Client: The target is an archaeal HxlR-like helix-turn-helix protein, and the site mixes greasy side chains with charged and polar ones. How does a nanobody cover the first kind while satisfying the second?

Target sequence: MNNPSSCAAQDALSLVSKKWLLLALNSIAVYGTSRYNQLLERLSPISPKGLADVLKLMEDNGLIYKSRNKDSVGYAITSKGSDLDKAALPLLKWSRPFCKDEECSLAVEIDGQLSKSHISK

Starting nanobody: QVQLQESGGGLVQPGGSLRLSCAASGSDYEFDNIGWYRQVPGKERELVATISDSGKTRFADSARGRFTISRGNAKNTVYLQMNNLKPEDTAVYYCWSVSDYDGIEETWGQGTQVTVSS

Backbone model:
């Protein structure tokens, strides 16, 4: 049986290898529903177009969605996105000592703290 | 839909200055960010400068200190003042905007050529 497009594992690895994707996903996981300009500020030095590209890619792949709840407008993480963020957490923790300055875009690393309460909003 | 039209490109000697303009038109003119990217043939478009709806600016390292970005009194015009131009600044300059009204929407202008040549 032929796979008409590609290996599913290769597709998933290509997705997470996009610059800024895991950091943007983690930012939404940790801080909750986030608007474009909030993410742009947190993820300095990402470019505005770079962020736009990453958000569209995450939304197209079901990792985030645009929430229009009047208490919480912006991009919110899905259960698929939360699963990916959790799976990436050891890599994010490993990378934390490489932050060079106060503007490191890595969100707060909290062992075991990515709970359902961050997602249920 | 937003349509973007750049103007102000041209030929200039090294050390010279140019001012690019981007005029936005359409039924609704709203953005979260607007500014310029540039492209040398065969390479990816790269950031030059952007300005947010609240006025916060961003610059590529190559532009910092030489370029400024501003909004006109009318909200539909954005300017890039380029000073002390260098041959490395030669490129097509594209106005670019993003809005996040109902998902991410990007708009590009058609581009204007800037040539810095001795």
């Amino acid at each position: 049986m032929n796979n008409p497009s590609s290996c599913a594992a290769q597709d998933a690895l290509s997705l997470v290898s996009k610059k800024w994707l895991l950091l943007a996903l983690n930012s939404i996981a940790v801080y909750g529903t986030s608007r474009y300009n909030q993410l742009l500020e947190r993820l300095s030095p990402i470019s505005p177009k770079g962020l736009a590209d990453v958000l569209k890619l995450m939304e197209d792949n079901g990792l985030i969605y645009k929430s229009r709840n009047k208490d919480s407008v912006g991009y919110a993480i899905t259960s698929k996105g939360s699963d990916l963020d959790k799976a990436a957490l050891p890599l994010l923790k490993w990378s934390r000592p490489f932050c060079k300055d106060e503007e490191c875009s890595l969100a707060v690393e909290i062992d075991g703290q990515l709970s359902k309460s961050h997602i249920s909003k | 839909q937003v349509q973007l039209q750049e103007s102000g490109g041209g030929l200039v000697q090294p050390g010279g200055s140019l001012r690019l303009s981007c005029a936005a038109s359409g039924s609704d003119y709203e953005f979260d960010n607007i500014g310029w990217y540039r492209q040398v043939p065969g390479k990816e478009r790269e950031l030059v400068a952007t300005i947010s709806d609240s006025g916060k600016t961003r610059f590529a390292d190559s532009a910092r200190g030489r370029f400024t970005i501003s909004r006109g009194n009318a909200k539909n015009t954005v300017y890039l003042q380029m000073n002390n131009l260098k041959p490395e600044d030669t490129a097509v300059y594209y106005c670019w905007s993003v809005s996040d009204y109902d998902g991410i929407e990007e708009t590009w202008g058609q581009g204007t050529q800037v040539t810095v040549s001795s």

Consultant: Covering hydrophobic surface can pay, while burying an unpaired polar group costs. Every structure and binding verdict here comes from calculation, not experiment. Numbering runs sequentially along each chain, without an antibody scheme.

Client: The first step is Y101K/I104R in the binder's CDR3. Y101 grazes target K66, and I104 packs against target Y36, A52 and L55.

Consultant: Computed binding drops sharply, and no reliable pose emerges. A charged arginine probably suits that hydrophobic patch poorly, though the two mutations are not separated.

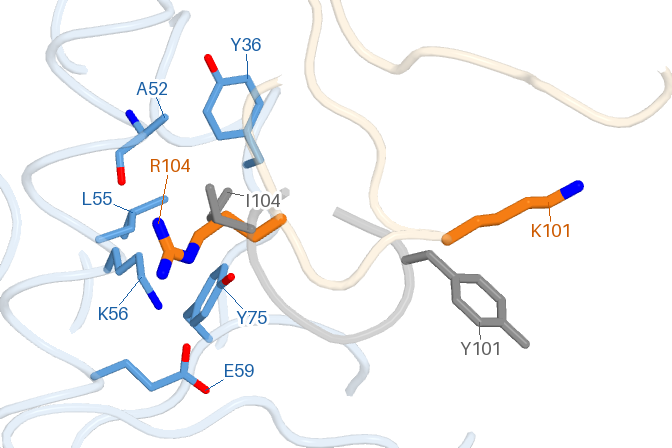
Y101K/I104R laid onto the earlier pose near target Y36, A52 and L55, with old side chains gray, new ones orange and target residues blue. Dashes in these pictures mark polar contacts in a single prediction; the text follows the consensus of the predictions, so the two can differ.

Client: What about E106Q in CDR3? E106 forms a salt bridge with target K49 and rests on A52, close to the acidic D53.

Consultant: The calculation favors it, making it the current lead. Q106 keeps the A52 contact and hydrogen-bonds to D53, while binder I104 gains packing and a backbone hydrogen bond with target Y75. Replacing repulsion with a hydrogen bond apparently outweighs losing the salt bridge.

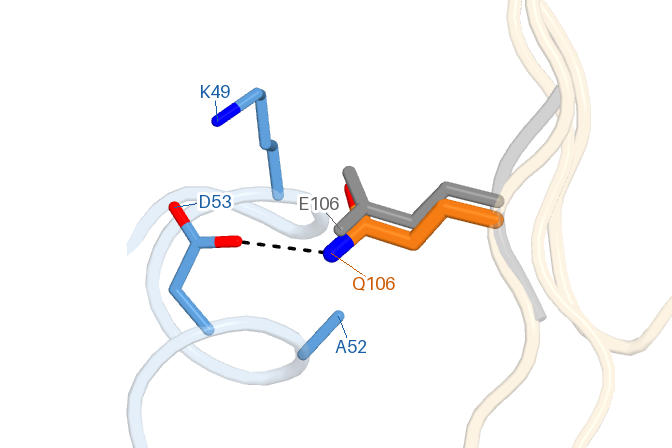
E106Q beside target K49, A52 and D53.

Client: And W96Y/V98L/G103F in CDR3? W96 lies against target P48 and K49, V98 against Y36, and G103 skims E59, R68 and Y75.

Consultant: This is expected to be a far weaker binder, with no dependable pose. Extra bulk at 98 or 103 may crowd the interface, or the smaller ring at 96 may cover too little.

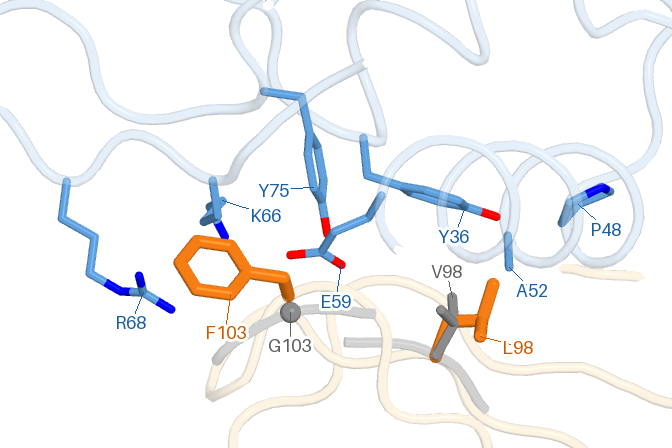
V98L and G103F laid onto the earlier pose near target Y36, P48 and Y75.

Client: Next is D53H/Y101P/I104M. The binder's own D53, in CDR2, hydrogen-bonds to target N37. Y101 brushes K66 and R68, and I104 contacts A52, L55 and Y75.

Consultant: The set is strongly disfavored by the calculation. Its placement is too uncertain for contacts to explain why, although proline could distort the loop.

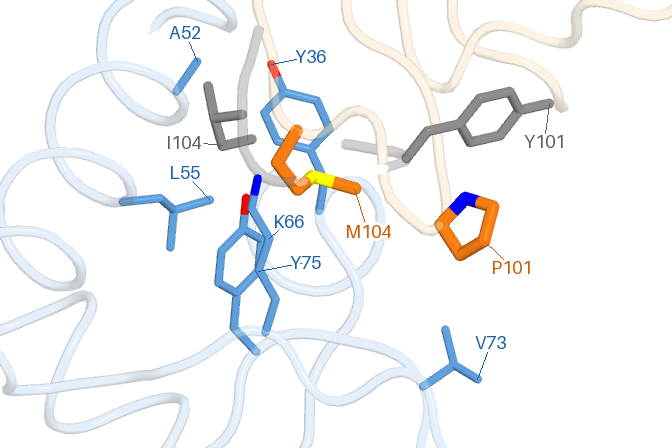
Y101P and I104M near target A52, L55, K66 and Y75.

Client: How does N33F fare in CDR1? N33 hydrogen-bonds to target N37.

Consultant: Computed binding goes down. F33 packs on target Y36, L40 and P48, but binder D53 loses its bond to N37, Y37 its bond to the K49 backbone, and T50 its P48 contact. The new packing seemingly fails to cover those losses.

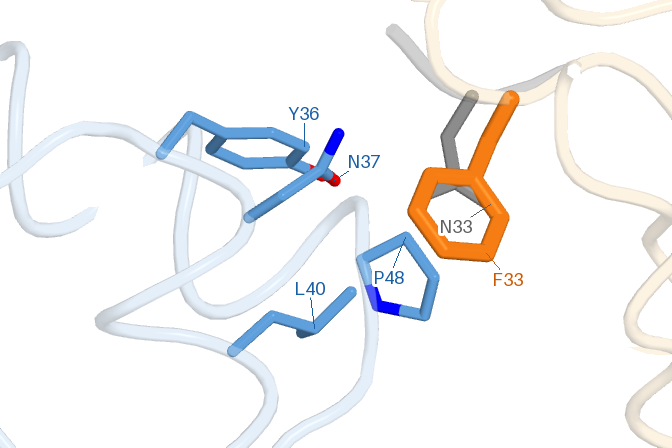
N33F among target Y36, N37, L40 and P48.

Client: And N33Y, replacing that same N37 partner?

Consultant: The calculation disfavors it too. Y33 reaches the same residues as phenylalanine, while binder D53 and the D32 backbone lose their hydrogen bonds to N37. Leaving that target amide short of partners may be the cost.

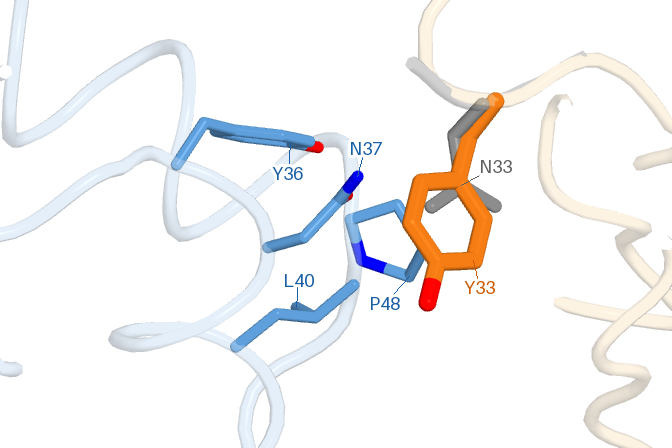
N33Y among target Y36, N37, L40 and P48.

Client: Consider T50I/D53L/I104V. In CDR2, T50 touches target P48 and D53 bonds to N37, while I104 sits on A52, L55 and Y75.

Consultant: A weaker binder is expected. I50 and L53 find no lasting contact, and V104 only grazes target K66. Binder D100 picks up target R35, but D32 loses its N37 bond and Y37 leaves K49, suggesting that the binder shifts.

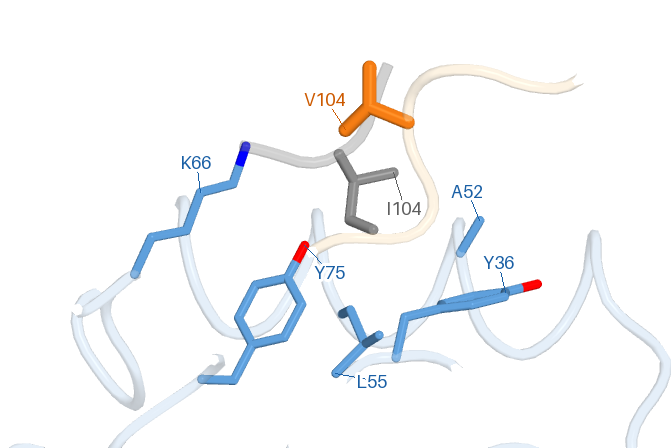
I104V near target Y36, A52, L55, K66 and Y75.

Client: What of N33W/D100S? N33 bonds to target N37. D100, in CDR3, has packing and hydrogen bonds involving Y36 and K66, including a salt bridge to the lysine.

Consultant: Computed binding goes up, and both mutations join the current lead. W33 covers target L40 and P48, and S100 keeps only the Y36 packing. Binder Y37 loses its K49 hydrogen bond and T50 its P48 contact, but D32 now bonds to N37 through its side chain instead of its backbone. That may let a ring work here, though neither mutation can be credited alone.

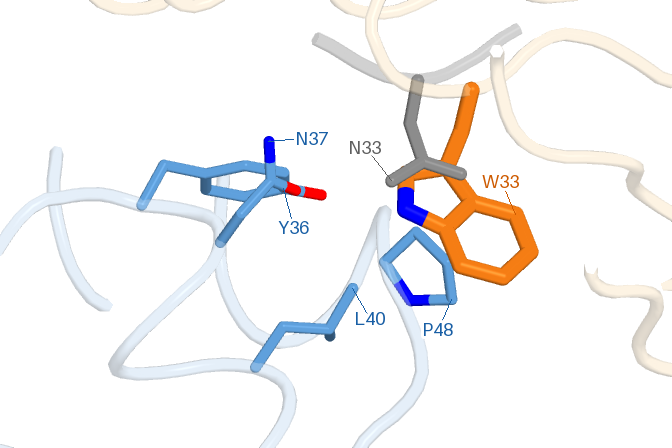
N33W beside target Y36, N37, L40 and P48.

Client: Then R58S/S100N? R58, in CDR2, bonds to the backbone of target P45 and I46 and packs on P48. S100 rests on Y36.

Consultant: This pair is disfavored by the calculation. N100 keeps Y36 and adds a bond to the target V73 backbone, but S58 has no stable contact and binder K56 loses its salt bridge to E41. Those CDR2 losses may contribute.

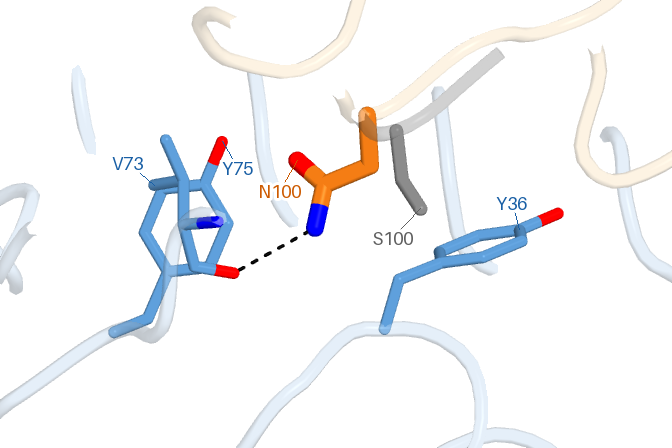
S100N near target Y36, V73 and Y75.

Client: How about Y101S/G103T? Both touch the target lightly, Y101 at D71, S72 and V73, and G103 at K66, V73 and Y75.

Consultant: Computed binding falls steeply. S101 brushes V73, T103 packs on K66, and binder W33 gains target Y36, so contacts do not explain the fall. Perhaps the loop needs a backbone shape that glycine allows.

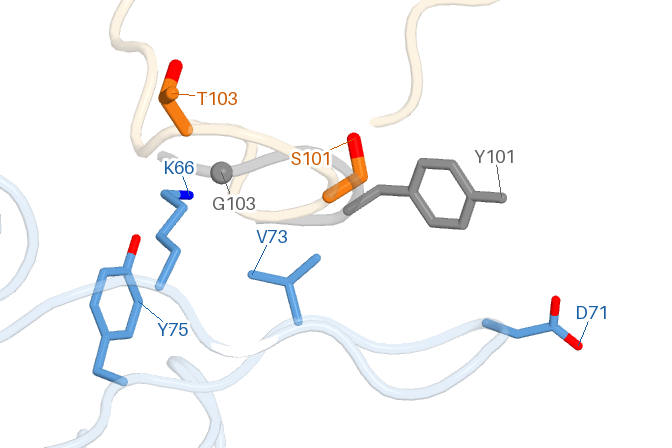
Y101S and G103T near target K66, D71, V73 and Y75.

Client: And E30I/D102E? E30, in CDR1, has no regular target partner, while D102, in CDR3, forms a salt bridge with R68.

Consultant: Computed binding is essentially unchanged, so the current lead stays. I30 also makes no lasting contact, and E102 merely skims target K66, R68 and V73. The salt bridge appears dispensable.

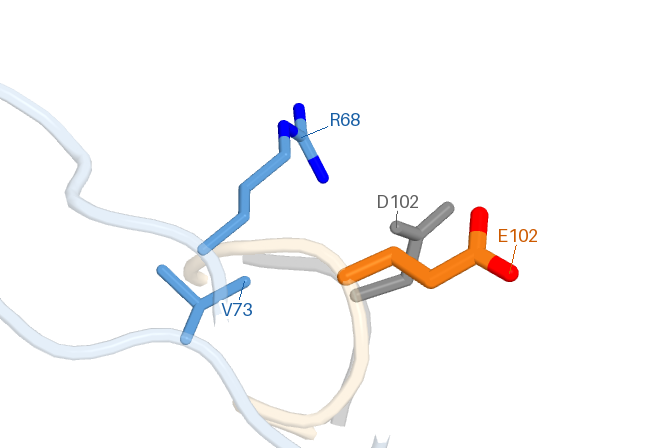
D102E near target R68 and V73.

Client: What happens with R58Y/D102Q? R58 engages target P45, I46 and P48, and D102 pairs with R68.

Consultant: It is expected to be a stronger binder and becomes the current lead. Y58 lies along target P45 through P48, hydrogen-bonding to the backbone of P45 and S47, while Q102 grazes K66, R68 and V73. The ring's broad contact plausibly helps, but it is not isolated.

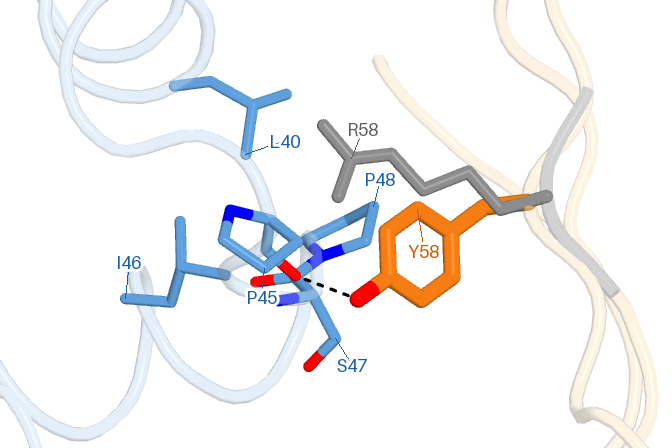
R58Y along target P45, I46, S47 and P48.

Client: Take Y58R/S100G, with Y58 on that target loop and S100 on Y36.

Consultant: The calculation disfavors this heavily. R58 bonds only to the I46 backbone, and G100 hardly reaches Y36. Since earlier leads carry arginine at 58, lost packing or added flexibility at 100 is a reasonable suspect.

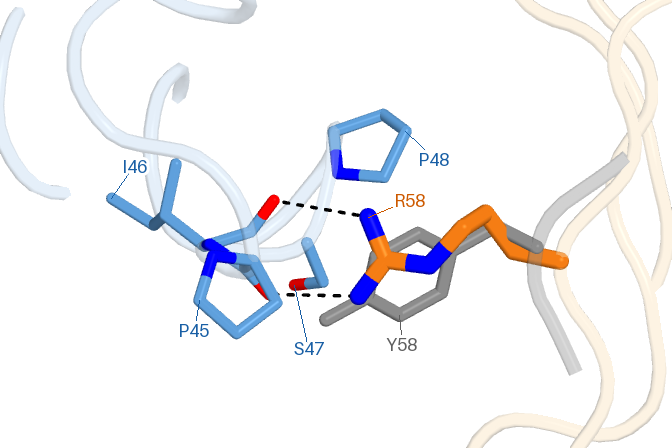
Y58R beside target P45, I46, S47 and P48.

Client: What about Y58D/Y101E/I104V? Y58 covers target P45 through P48, and Y101 skims D71, S72 and V73. I104 packs on Y36, A52, L55 and Y75, with a backbone bond to Y75.

Consultant: Computed binding rises, and all three enter the current lead. V104 retains those contacts except L55. D58 only brushes S47 and P48, E101 brushes S72 and V73, and binder D32 comes off target Y36. Contacts do not account for the gain, though added negative charge might suit this site's lysines and arginine.

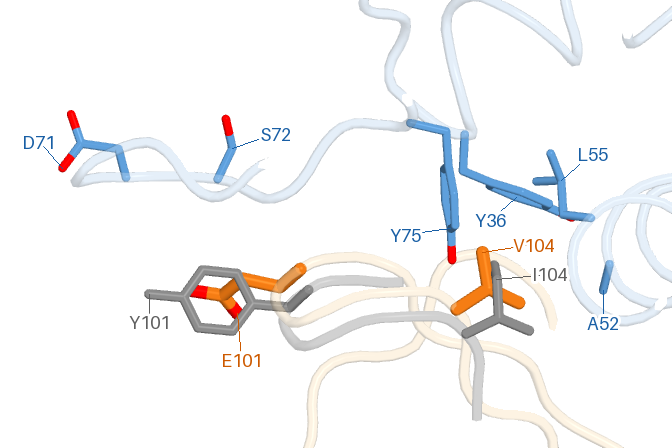
Y101E and I104V near target Y36, A52, L55, S72 and Y75.

Client: Now D58N/G103I/V104N. D58 grazes target S47 and P48, G103 grazes K66, V73 and Y75, and V104 sits on Y36, A52 and Y75.

Consultant: A much weaker binder is expected. N58 skims P48, the I103 backbone bonds to K66, and N104 loses steady contact. Binder D32 regains Y36, while E105 meets target K66 but also nears the like-charged E59. CDR3 seems displaced from its hydrophobic patch.

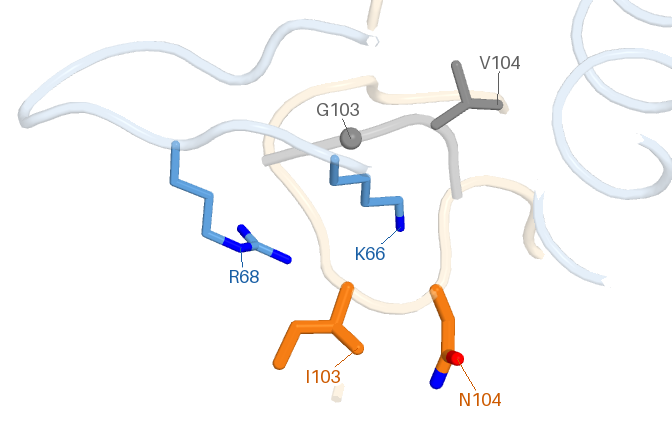
G103I and V104N near target K66 and R68, with the old binder laid onto the new pose.

Client: And V98W alone, where valine packs on target Y36?

Consultant: Computed binding goes far down, with no trustworthy pose. Tryptophan is probably too large for the space beside Y36.

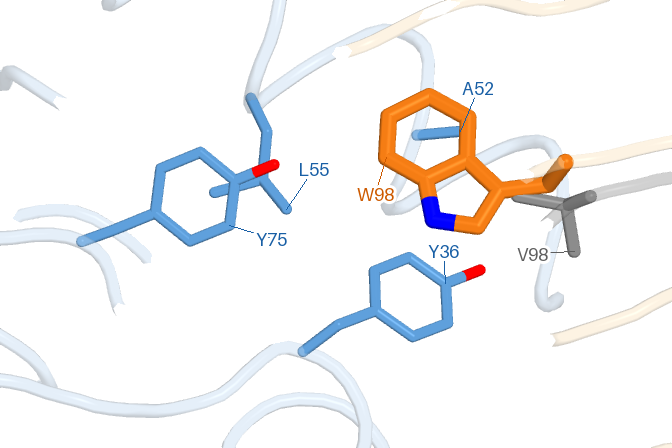
V98W near target Y36, A52, L55 and Y75.

Client: How does S100G/G103Q/V104I do? S100 touches target Y36, G103 skims K66, V73 and Y75, and V104 contacts Y36, A52 and Y75.

Consultant: It is strongly disfavored by the calculation. G100 only brushes V73, Q103 packs and bonds at K66, and I104 holds just Y75, although binder D32 regains Y36. Earlier leads accommodate isoleucine, so the changes at 100 and 103 more likely reshape the loop.

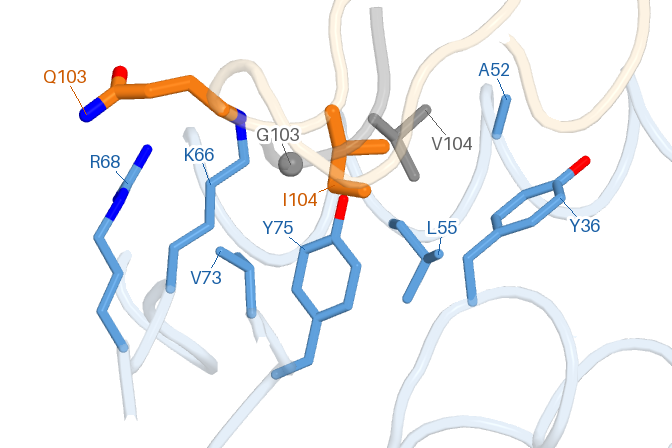
G103Q and V104I near target Y36, A52, K66 and Y75.

Client: Which design comes out on top?

Consultant: The one carrying N33W/R58D/D100S/Y101E/D102Q/I104V/E106Q. It has a confidently modelled interface and is expected to be a far stronger binder than the start.

Final nanobody: QVQLQESGGGLVQPGGSLRLSCAASGSDYEFDWIGWYRQVPGKERELVATISDSGKTDFADSARGRFTISRGNAKNTVYLQMNNLKPEDTAVYYCWSVSSEQGVEQTWGQGTQVTVSS

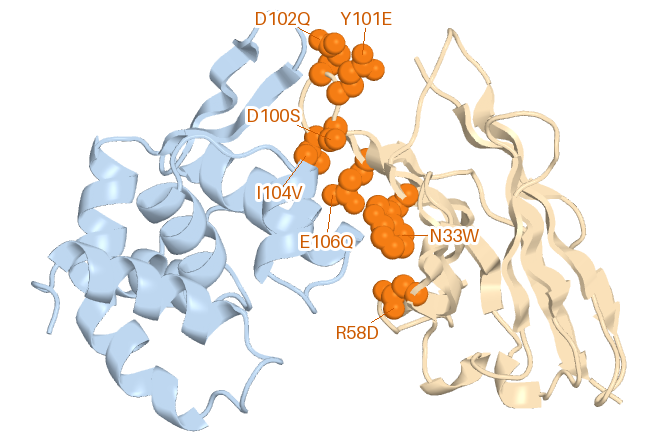
The final complex, with the target pale blue, the binder pale orange and side chains differing from the start as orange spheres.

Client: So what does this target want from a binder?

Consultant: The predictions favor compact side chains around target Y36, A52 and Y75: valine at binder 98, serine at 100, and valine or isoleucine at 104. Aromatics cover target L40, P48 and K49, through binder W33, Y37, W96 and W108. Polar partners complete the interface, with binder D32 bonding to target N37, Q106 to D53 and, in the final model, Q102 to R68. The clearest single gain comes from neutralizing the acid beside target D53. Position 58 accepts quite different chemistries.

The predictions argue against tryptophan at 98 and against rings at 33 that leave N37 without its partners. Replacing G103, or putting glycine at 100 or a polar or charged side chain at 104, is also disfavored in every case, though these changes appear only in combinations.